A cysteine gives this target site its character: it is small and mildly hydrophobic, and it sits on a helix among leucine, alanine and glutamine. The target is the FAD assembly factor SdhE from Gammaproteobacteria, a small protein that helps attach FAD to succinate dehydrogenase. The sequence used here may be one domain of it.

Target sequence: MSIRPEPSKLRWRCRRGTKELDTLTERYLDDHYAAASLAEQCAFAQLLELQDPELYKILTREHVPDDALVKSIVEKINQT

The binder is a nanobody, and its starting sequence is the first current lead.

Starting binder: EVQLVESGGGLVQAGGSLRLSCVASGITAYDNALAWYRQPPGNERDWVATIHRKYDMSADSVKGRFTVSRDNAKNTLYLQMNSLEPEDTATYYCWDDNNKIWGQGTLVTVSS

Numbering runs sequentially along each chain as shown, not by an antibody scheme. Every structure and every outcome on this page is computed, and nothing here has been measured. Whether any of these designs really binds is unknown.

The cysteine is target Cys42. In the starting model, binder Thr50 and Met57, both in CDR2, pack against it. Met57 also reaches target Pro5 and Ala45, and Thr50 touches target Leu38. Nearby, Ala33 in CDR1 rests on target Leu38 and Ala39, His52 in CDR2 meets Ala39, and Tyr55 in CDR2 lies against target Gln46. From CDR3, the side chain of Asp97 hydrogen-bonds to the backbone of target Leu38. The binder's framework handles the target's N-terminal tail, where Tyr37, Glu44 and Trp47 meet residues between Met1 and Pro5.

When you put His52Phe + Met57Phe + Asp97Met into the binder, predicted affinity for the target falls by a large margin, and the current lead stays. The prediction no longer settles on a reliable placement, so there are no new contacts to compare. In the lead, His52 meets target Ala39, Met57 packs against Pro5, Cys42 and Ala45, and Asp97 bonds to the Leu38 backbone. Part of the loss may come from Met97, whose nonpolar side chain cannot replace that hydrogen bond, but the three edits are not separated.

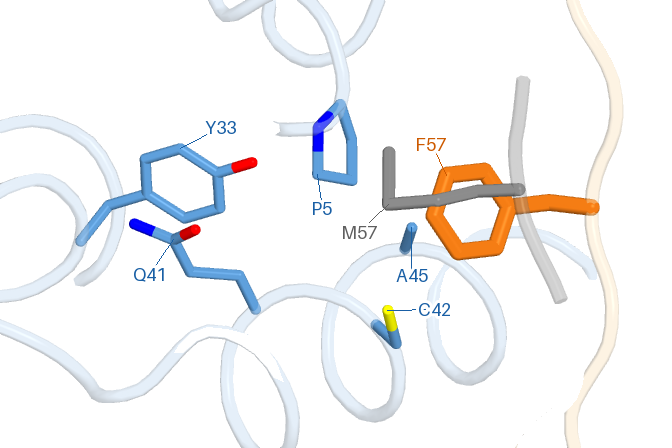
Close-up of Met57Phe, with the old side chain in gray, the new one in orange, and target residues Pro5, Tyr33, Gln41, Cys42 and Ala45 in blue. Each close-up shows one of several predicted models, with close polar atoms joined by dashes; the text counts only contacts that most of the models share.

Introducing Met57Leu + Asp97Glu is predicted to raise binding to the target, and this variant becomes the current lead. Leu57 now packs on target Gln41 and Ala45. Glu97 touches Ser37 and Leu38, and its side chain hydrogen-bonds to the backbone of both Leu38 and Ala39. Glutamate keeps aspartate's charge on a longer side chain, which may help it reach the second partner. Elsewhere, framework Asp60 gains a hydrogen bond to the backbone of target Ser8, while Tyr37 and Trp47 lose theirs to Ile3 and Ser2. The edits come together, so neither earns the credit alone.

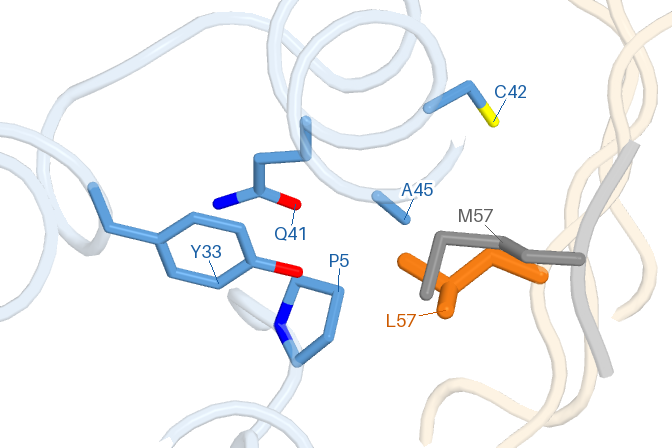
Close-up of Met57Leu beside target residues Pro5, Tyr33, Gln41, Cys42 and Ala45.

Thr50Ile + Arg53Lys + Leu57Phe and the predicted consequence for complex formation with the target: a large loss. The current lead stays. In that lead, Thr50 packs on target Leu38 and Cys42, Arg53 forms a salt bridge with target Asp67, and Leu57 sits on Gln41 and Ala45. The variant has no trustworthy modelled placement. Lys53 keeps the positive charge, so the added bulk of Ile50 and Phe57 is a plausible suspect, though not an isolated one.

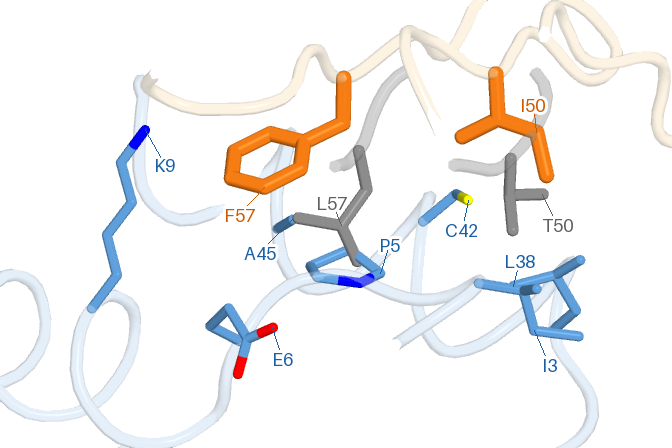
Close-up of Leu57Phe and Thr50Ile, with target residues including Ile3, Pro5, Lys9, Leu38, Cys42 and Ala45.

After Ala35Val + Arg53Asp + Tyr55His, the binder is predicted to show a large loss in affinity relative to the current lead, which is kept. Ala35, in CDR1, only grazes target Leu38, and Tyr55 packs on Cys42, Ala43 and Gln46. The sharpest change is at position 53, where a positive partner for target Asp67 becomes a negative one. Repulsion between like charges probably contributes, but with the binder's position unresolved, the other two edits cannot be cleared.

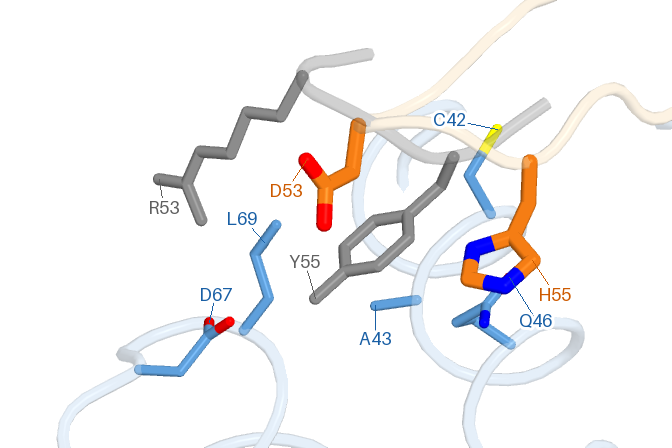
Close-up of Tyr55His and Arg53Asp, with the variant laid onto the earlier design's pose near target residues Cys42, Ala43, Gln46, Asp67 and Leu69.

The Ala33Leu + Leu57Glu variant's affinity for the target is estimated to be far lower than that of the current lead, which does not change. Ala33 packs on target Ala39 and Leu57 on Gln41 and Ala45, and neither contact can be followed into the variant, whose modelled position is unreliable. Glu57 likely suits its spot poorly, since it puts a charge where a hydrophobic side chain had packed. Leu33 is also much larger than alanine, and the pair is not separated.

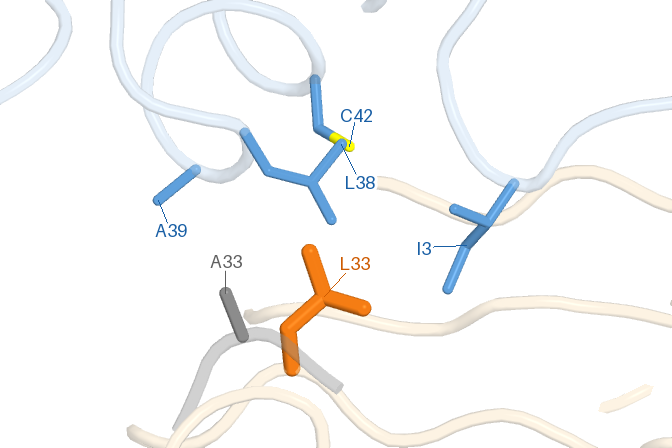
Close-up of Ala33Leu with target residues Ile3, Leu38, Ala39 and Cys42.

When you put Ala35Thr + Glu97Ile into the binder, predicted affinity for the target falls steeply, so the lead carries on unchanged. Ala35 makes only slight contact with target Leu38, whereas Glu97 holds the backbone of Leu38 and Ala39 through its side chain. Isoleucine has no polar group to do that, which probably matters here. No dependable complex is predicted, and Thr35 may share the blame.

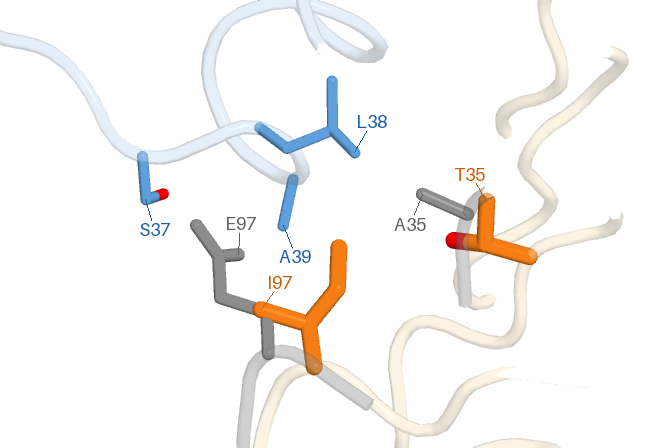
Close-up of Glu97Ile and Ala35Thr with target residues Ser37, Leu38 and Ala39.

Introducing Thr50Ser + Tyr55Thr + Lys100Gln is predicted to raise binding to the target, and the variant becomes the current lead. Ser50 makes lighter contact with target Leu38 and Cys42 than Thr50 did. Thr55 gives up Ala43 but still packs on Cys42, and it hydrogen-bonds to Gln46. Position 100, in CDR3, has no steady target contact before or after. Framework Tyr37 gains a hydrogen bond to target Arg4. The smaller CDR2 side chains may let the two surfaces fit together better, but the three edits are tested only as a group.

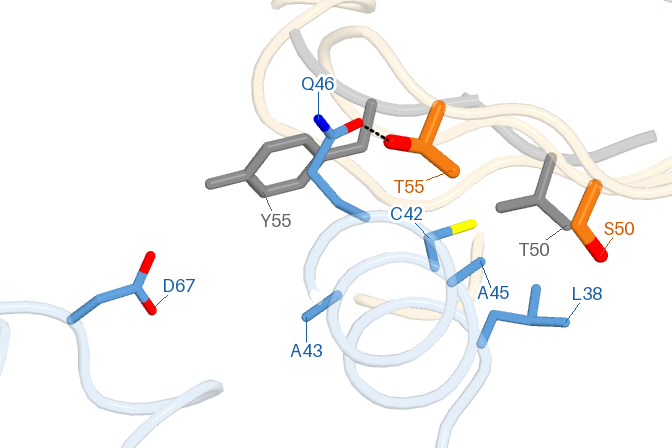
Close-up of Tyr55Thr and Thr50Ser, with target residues Leu38, Cys42, Ala43, Ala45, Gln46 and Asp67.

Thr55Trp + Gln100Lys and the predicted consequence for complex formation with the target: a large loss. The lead is retained. Here the binder can still be placed. Trp55 keeps its hydrogen bond to target Gln46 and packs on it, but contact with Cys42 is gone, and Glu97 loses its bond to the Ala39 backbone. Lys100 touches nothing, and an earlier lead carried it, so suspicion leans towards the bulk of Trp55. These contact changes alone hardly account for so large a drop.

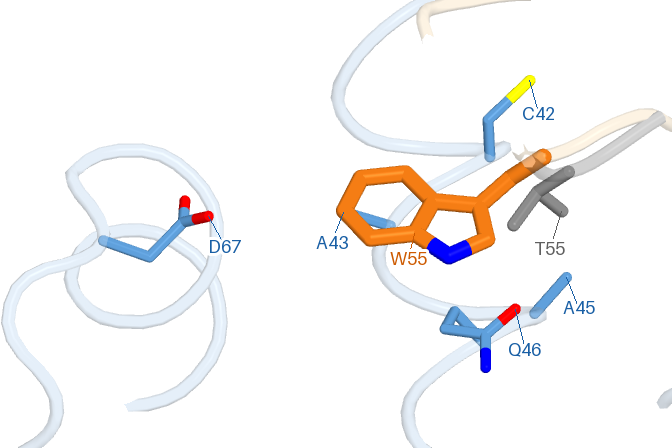
Close-up of Thr55Trp with target residues Cys42, Ala43, Ala45, Gln46 and Asp67.

After Ala33Asn + Arg53Val, the binder is predicted to show a large loss in affinity relative to the current lead, which remains in place. Ala33 packs on target Leu38 and Ala39, and Arg53 pairs with Asp67. Valine has no charge, so the salt bridge cannot survive, and that is a likely part of the loss. Asn33 also puts a polar group against hydrophobic neighbors, and the variant's uncertain placement leaves the two effects tangled.

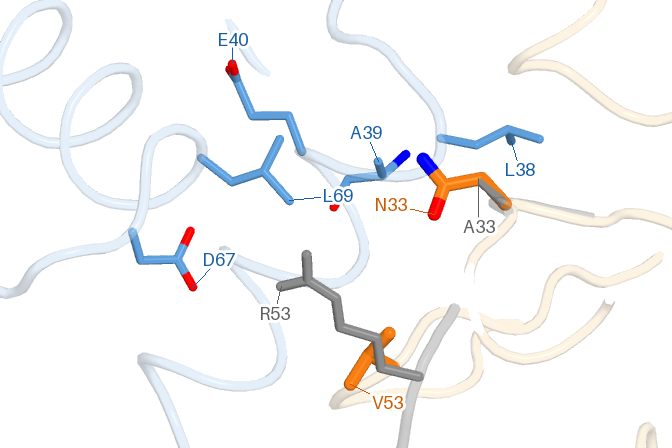
Close-up of Ala33Asn and Arg53Val, with the variant laid onto the earlier design's pose near target residues Leu38, Ala39, Glu40, Asp67 and Leu69.

The Ser58Tyr + Glu97Thr variant's affinity for the target is estimated to be far lower than that of the current lead, which stands. Ser58, at the end of CDR2, barely meets target Pro7. Glu97 does much more: it forms a salt bridge with Arg4, packs on Ser37 and Leu38, and bonds to the backbone of Leu38 and Ala39. Uncharged Thr97 cannot make the salt bridge, which may explain some of the fall. The variant's own contacts are not reliably predicted.

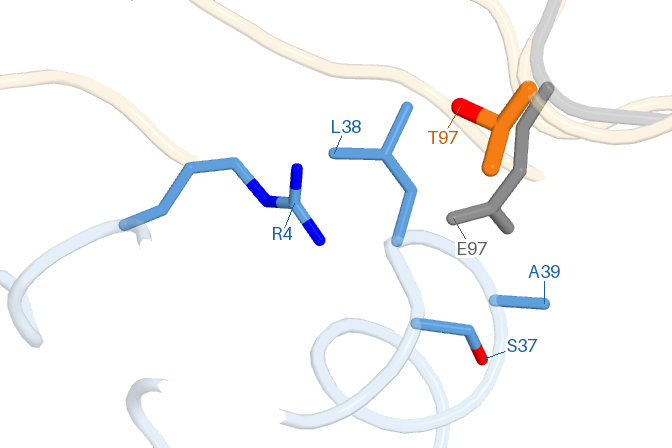
Close-up of Glu97Thr, with the variant laid onto the earlier design's pose near target residues Arg4, Ser37, Leu38 and Ala39.

When you put Thr55His + Glu97Trp into the binder, predicted affinity for the target falls sharply, and the lead is unchanged. Thr55 has its packing on target Cys42 and its hydrogen bond to Gln46, and Glu97 has the contacts just described. Trp97 is bulky and uncharged, so it probably cannot stand in for glutamate beside Arg4. His55 may add to the problem, and the modelled complex is too uncertain to tell.

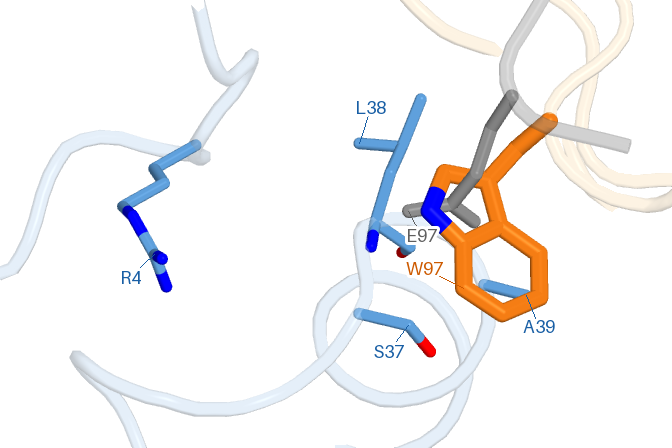
Close-up of Glu97Trp with target residues Arg4, Ser37, Leu38 and Ala39.

Introducing Asp31Gly + Ser58Tyr is predicted to raise binding to the target, and this variant becomes the current lead. The contacts do not explain why. Position 31, in CDR1, has no steady target contact with either residue, Tyr58 grazes target Pro7 much as Ser58 did, and Asp60 even loses its packing on Pro7. The result does show that Tyr58 can be accommodated, which shifts suspicion for the earlier Ser58Tyr + Glu97Thr loss towards Thr97.

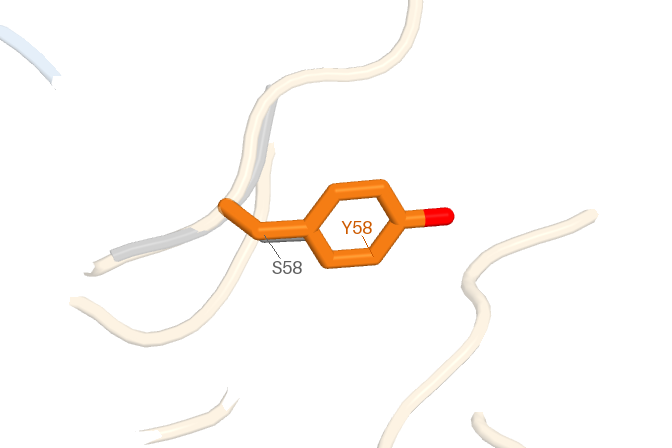
Close-up of Ser58Tyr, with no target residue close enough to be drawn.

Thr28Ser + Ile51Val + Asp56Asn and the predicted consequence for complex formation with the target: no real difference. The lead is kept. Positions 28 and 56 have no steady target contact, and position 51 only brushes target Leu38 and Cys42 before and after. Conservative edits at such quiet positions would be expected to change little.

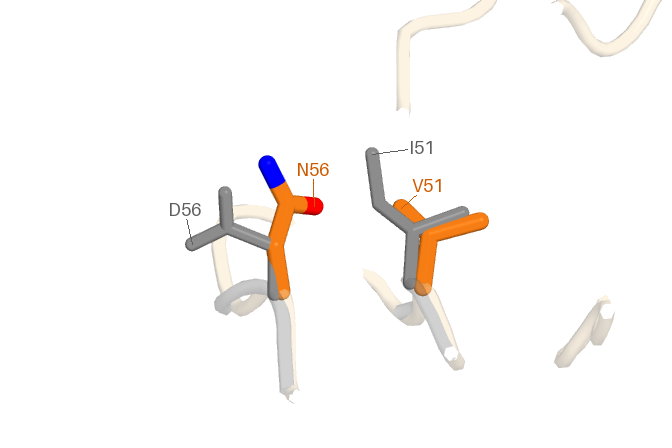
Close-up of Ile51Val and Asp56Asn, with no target residue close enough to be drawn.

After Ala33Tyr + Leu57Gly, the binder is predicted to show a large loss in affinity relative to the current lead, which is not replaced. Ala33 packs on target Leu38 and Ala39, and Leu57 on Gln41, Cys42 and Ala45. Glycine has no side chain to fill that second spot, a likely cost, while Tyr33 brings bulk to the first. With no dependable placement, the two cannot be weighed separately.

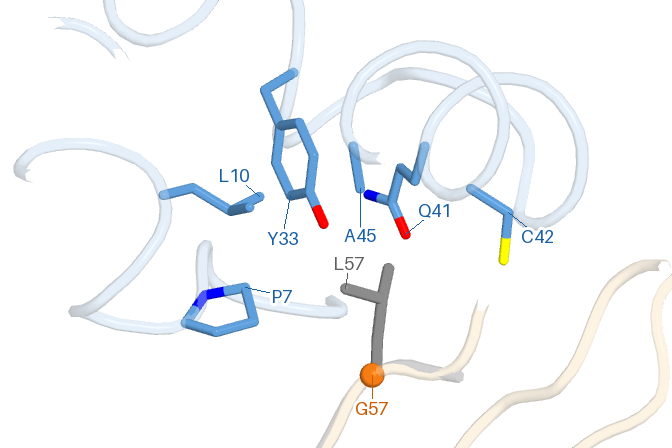
Close-up of Leu57Gly, with the variant laid onto the earlier design's pose near target residues Pro7, Leu10, Tyr33, Gln41, Cys42 and Ala45.

The His52Trp + Arg53Asn + Trp95Phe variant's affinity for the target is estimated to be far lower than that of the current lead, which holds its place. His52 packs on target Ala39 and Cys42, Arg53 pairs with Asp67, and Trp95 in CDR3 packs on Leu38. Neutral Asn53 cannot keep the salt bridge, a probable contributor. All three positions touch the target, however, and the variant's placement is unresolved.

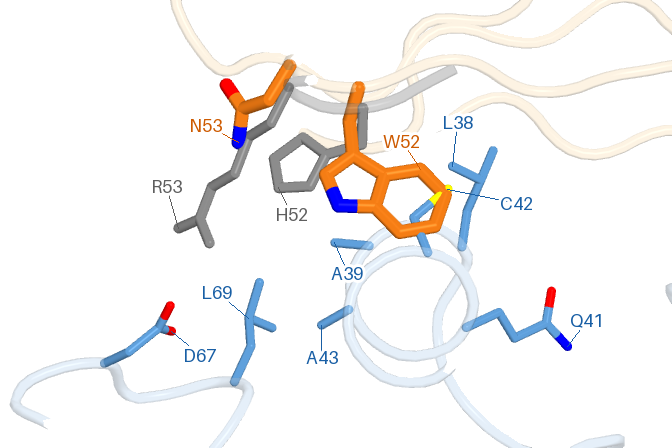
Close-up of His52Trp and Arg53Asn, with the variant laid onto the earlier design's pose near target residues including Leu38, Ala39, Cys42, Asp67 and Leu69.

When you put Asp56Asn + Asn99His into the binder, predicted affinity for the target holds about level, and the lead is not replaced. Neither position, one in CDR2 and the other in CDR3, has a steady target contact before or after, which fits the flat result.

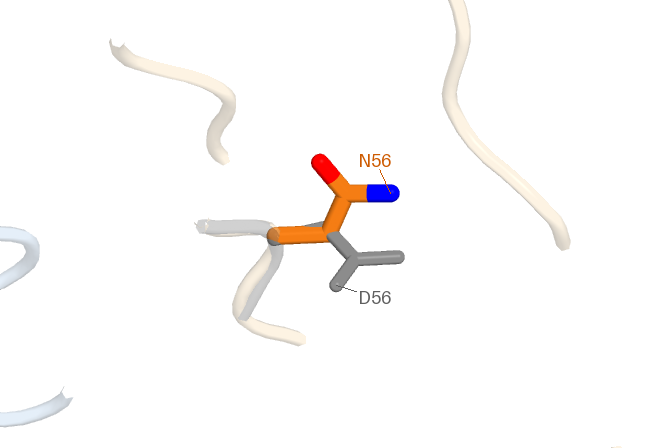
Close-up of Asp56Asn, with no target residue close enough to be drawn.

Introducing Ser50Thr + Leu57Met + Glu97Asp is predicted to lower binding to the target by a large margin, so the lead stays. These edits restore three residues of the starting binder, and the complex can still be modelled. Thr50 adds contact with target Cys42, but Met57 keeps only Cys42 and loses Gln41 and Ala45. Asp97 loses Ser37 and the Ala39 backbone, perhaps because its side chain is shorter, and Trp95 lets go of Leu38. The edits are not separated.

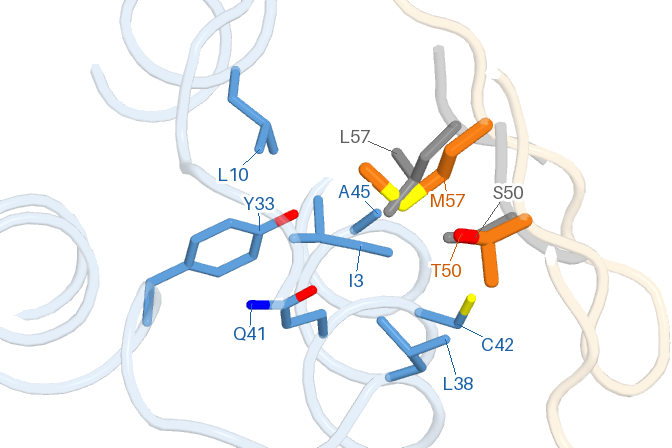
Close-up of Leu57Met and Ser50Thr, with target residues including Leu10, Tyr33, Leu38, Gln41, Cys42 and Ala45.

Ala33Val + Leu34Phe and the predicted consequence for complex formation with the target: a large loss. The lead is unchanged. Ala33 packs on target Leu38 and Ala39, and its CDR1 neighbor Leu34 barely reaches Leu38. Both edits add bulk, so crowding is a reasonable guess, but the variant has no reliable placement to confirm it.

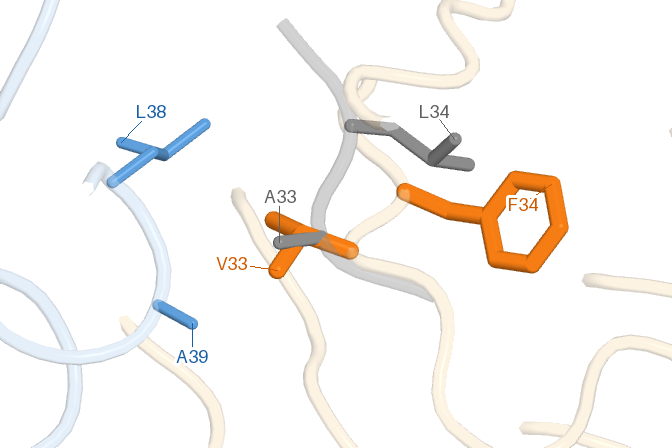
Close-up of Ala33Val and Leu34Phe with target residues Leu38 and Ala39.

The overall best is therefore the Asp31Gly + Ser58Tyr variant, which also carries the edits kept before it. It is predicted to bind far better than the starting binder.

Final binder: EVQLVESGGGLVQAGGSLRLSCVASGITAYGNALAWYRQPPGNERDWVASIHRKTDLYADSVKGRFTVSRDNAKNTLYLQMNSLEPEDTATYYCWDENNQIWGQGTLVTVSS

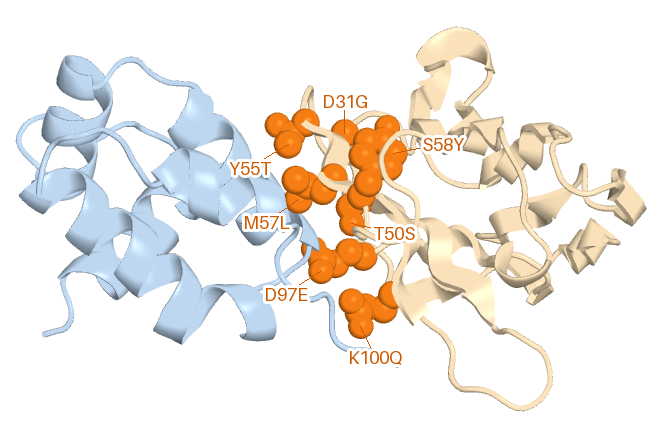
The whole final complex, with the target in pale blue, the binder in pale orange, and side chains that differ from the start as orange spheres.

For this target, the predictions favor a compact, mostly hydrophobic CDR2 and CDR1 surface against the helix around Leu38, Ala39 and Cys42, with charged or polar contacts around it. At position 57, leucine does best. Phenylalanine, glutamate and glycine there all appear in losing variants, as does a return to methionine. Position 33 favors small alanine, since leucine, asparagine, tyrosine and valine all coincide with large losses, though never as lone edits. Position 50 appears to suit serine, and position 55 threonine, which meets both Cys42 and Gln46. Histidine and tryptophan at 55 fall in losing groups.

Position 97 wants a negative charge, preferably glutamate, to hold the backbone of Leu38 and Ala39. Every neutral replacement tried coincides with a large loss. Arg53 is best kept for target Asp67: even lysine falls there, though alongside two bulkier edits. His52 and Trp95 also look worth keeping, on thinner evidence. The framework contacts with the target's tail, including Tyr37 with Arg4 and Asp60 with Ser8, are never edited, so their importance is inferred only from the model.

What to avoid is added bulk at 33, loss of charge at 53 or 97, and a charged or missing side chain at 57. Mild edits at 28, 51, 56 and 99 look neutral, which leaves room to adjust other properties there. The gain that came with Gly31 and Tyr58 remains unexplained, so it is safer to treat it as an observation than as a rule.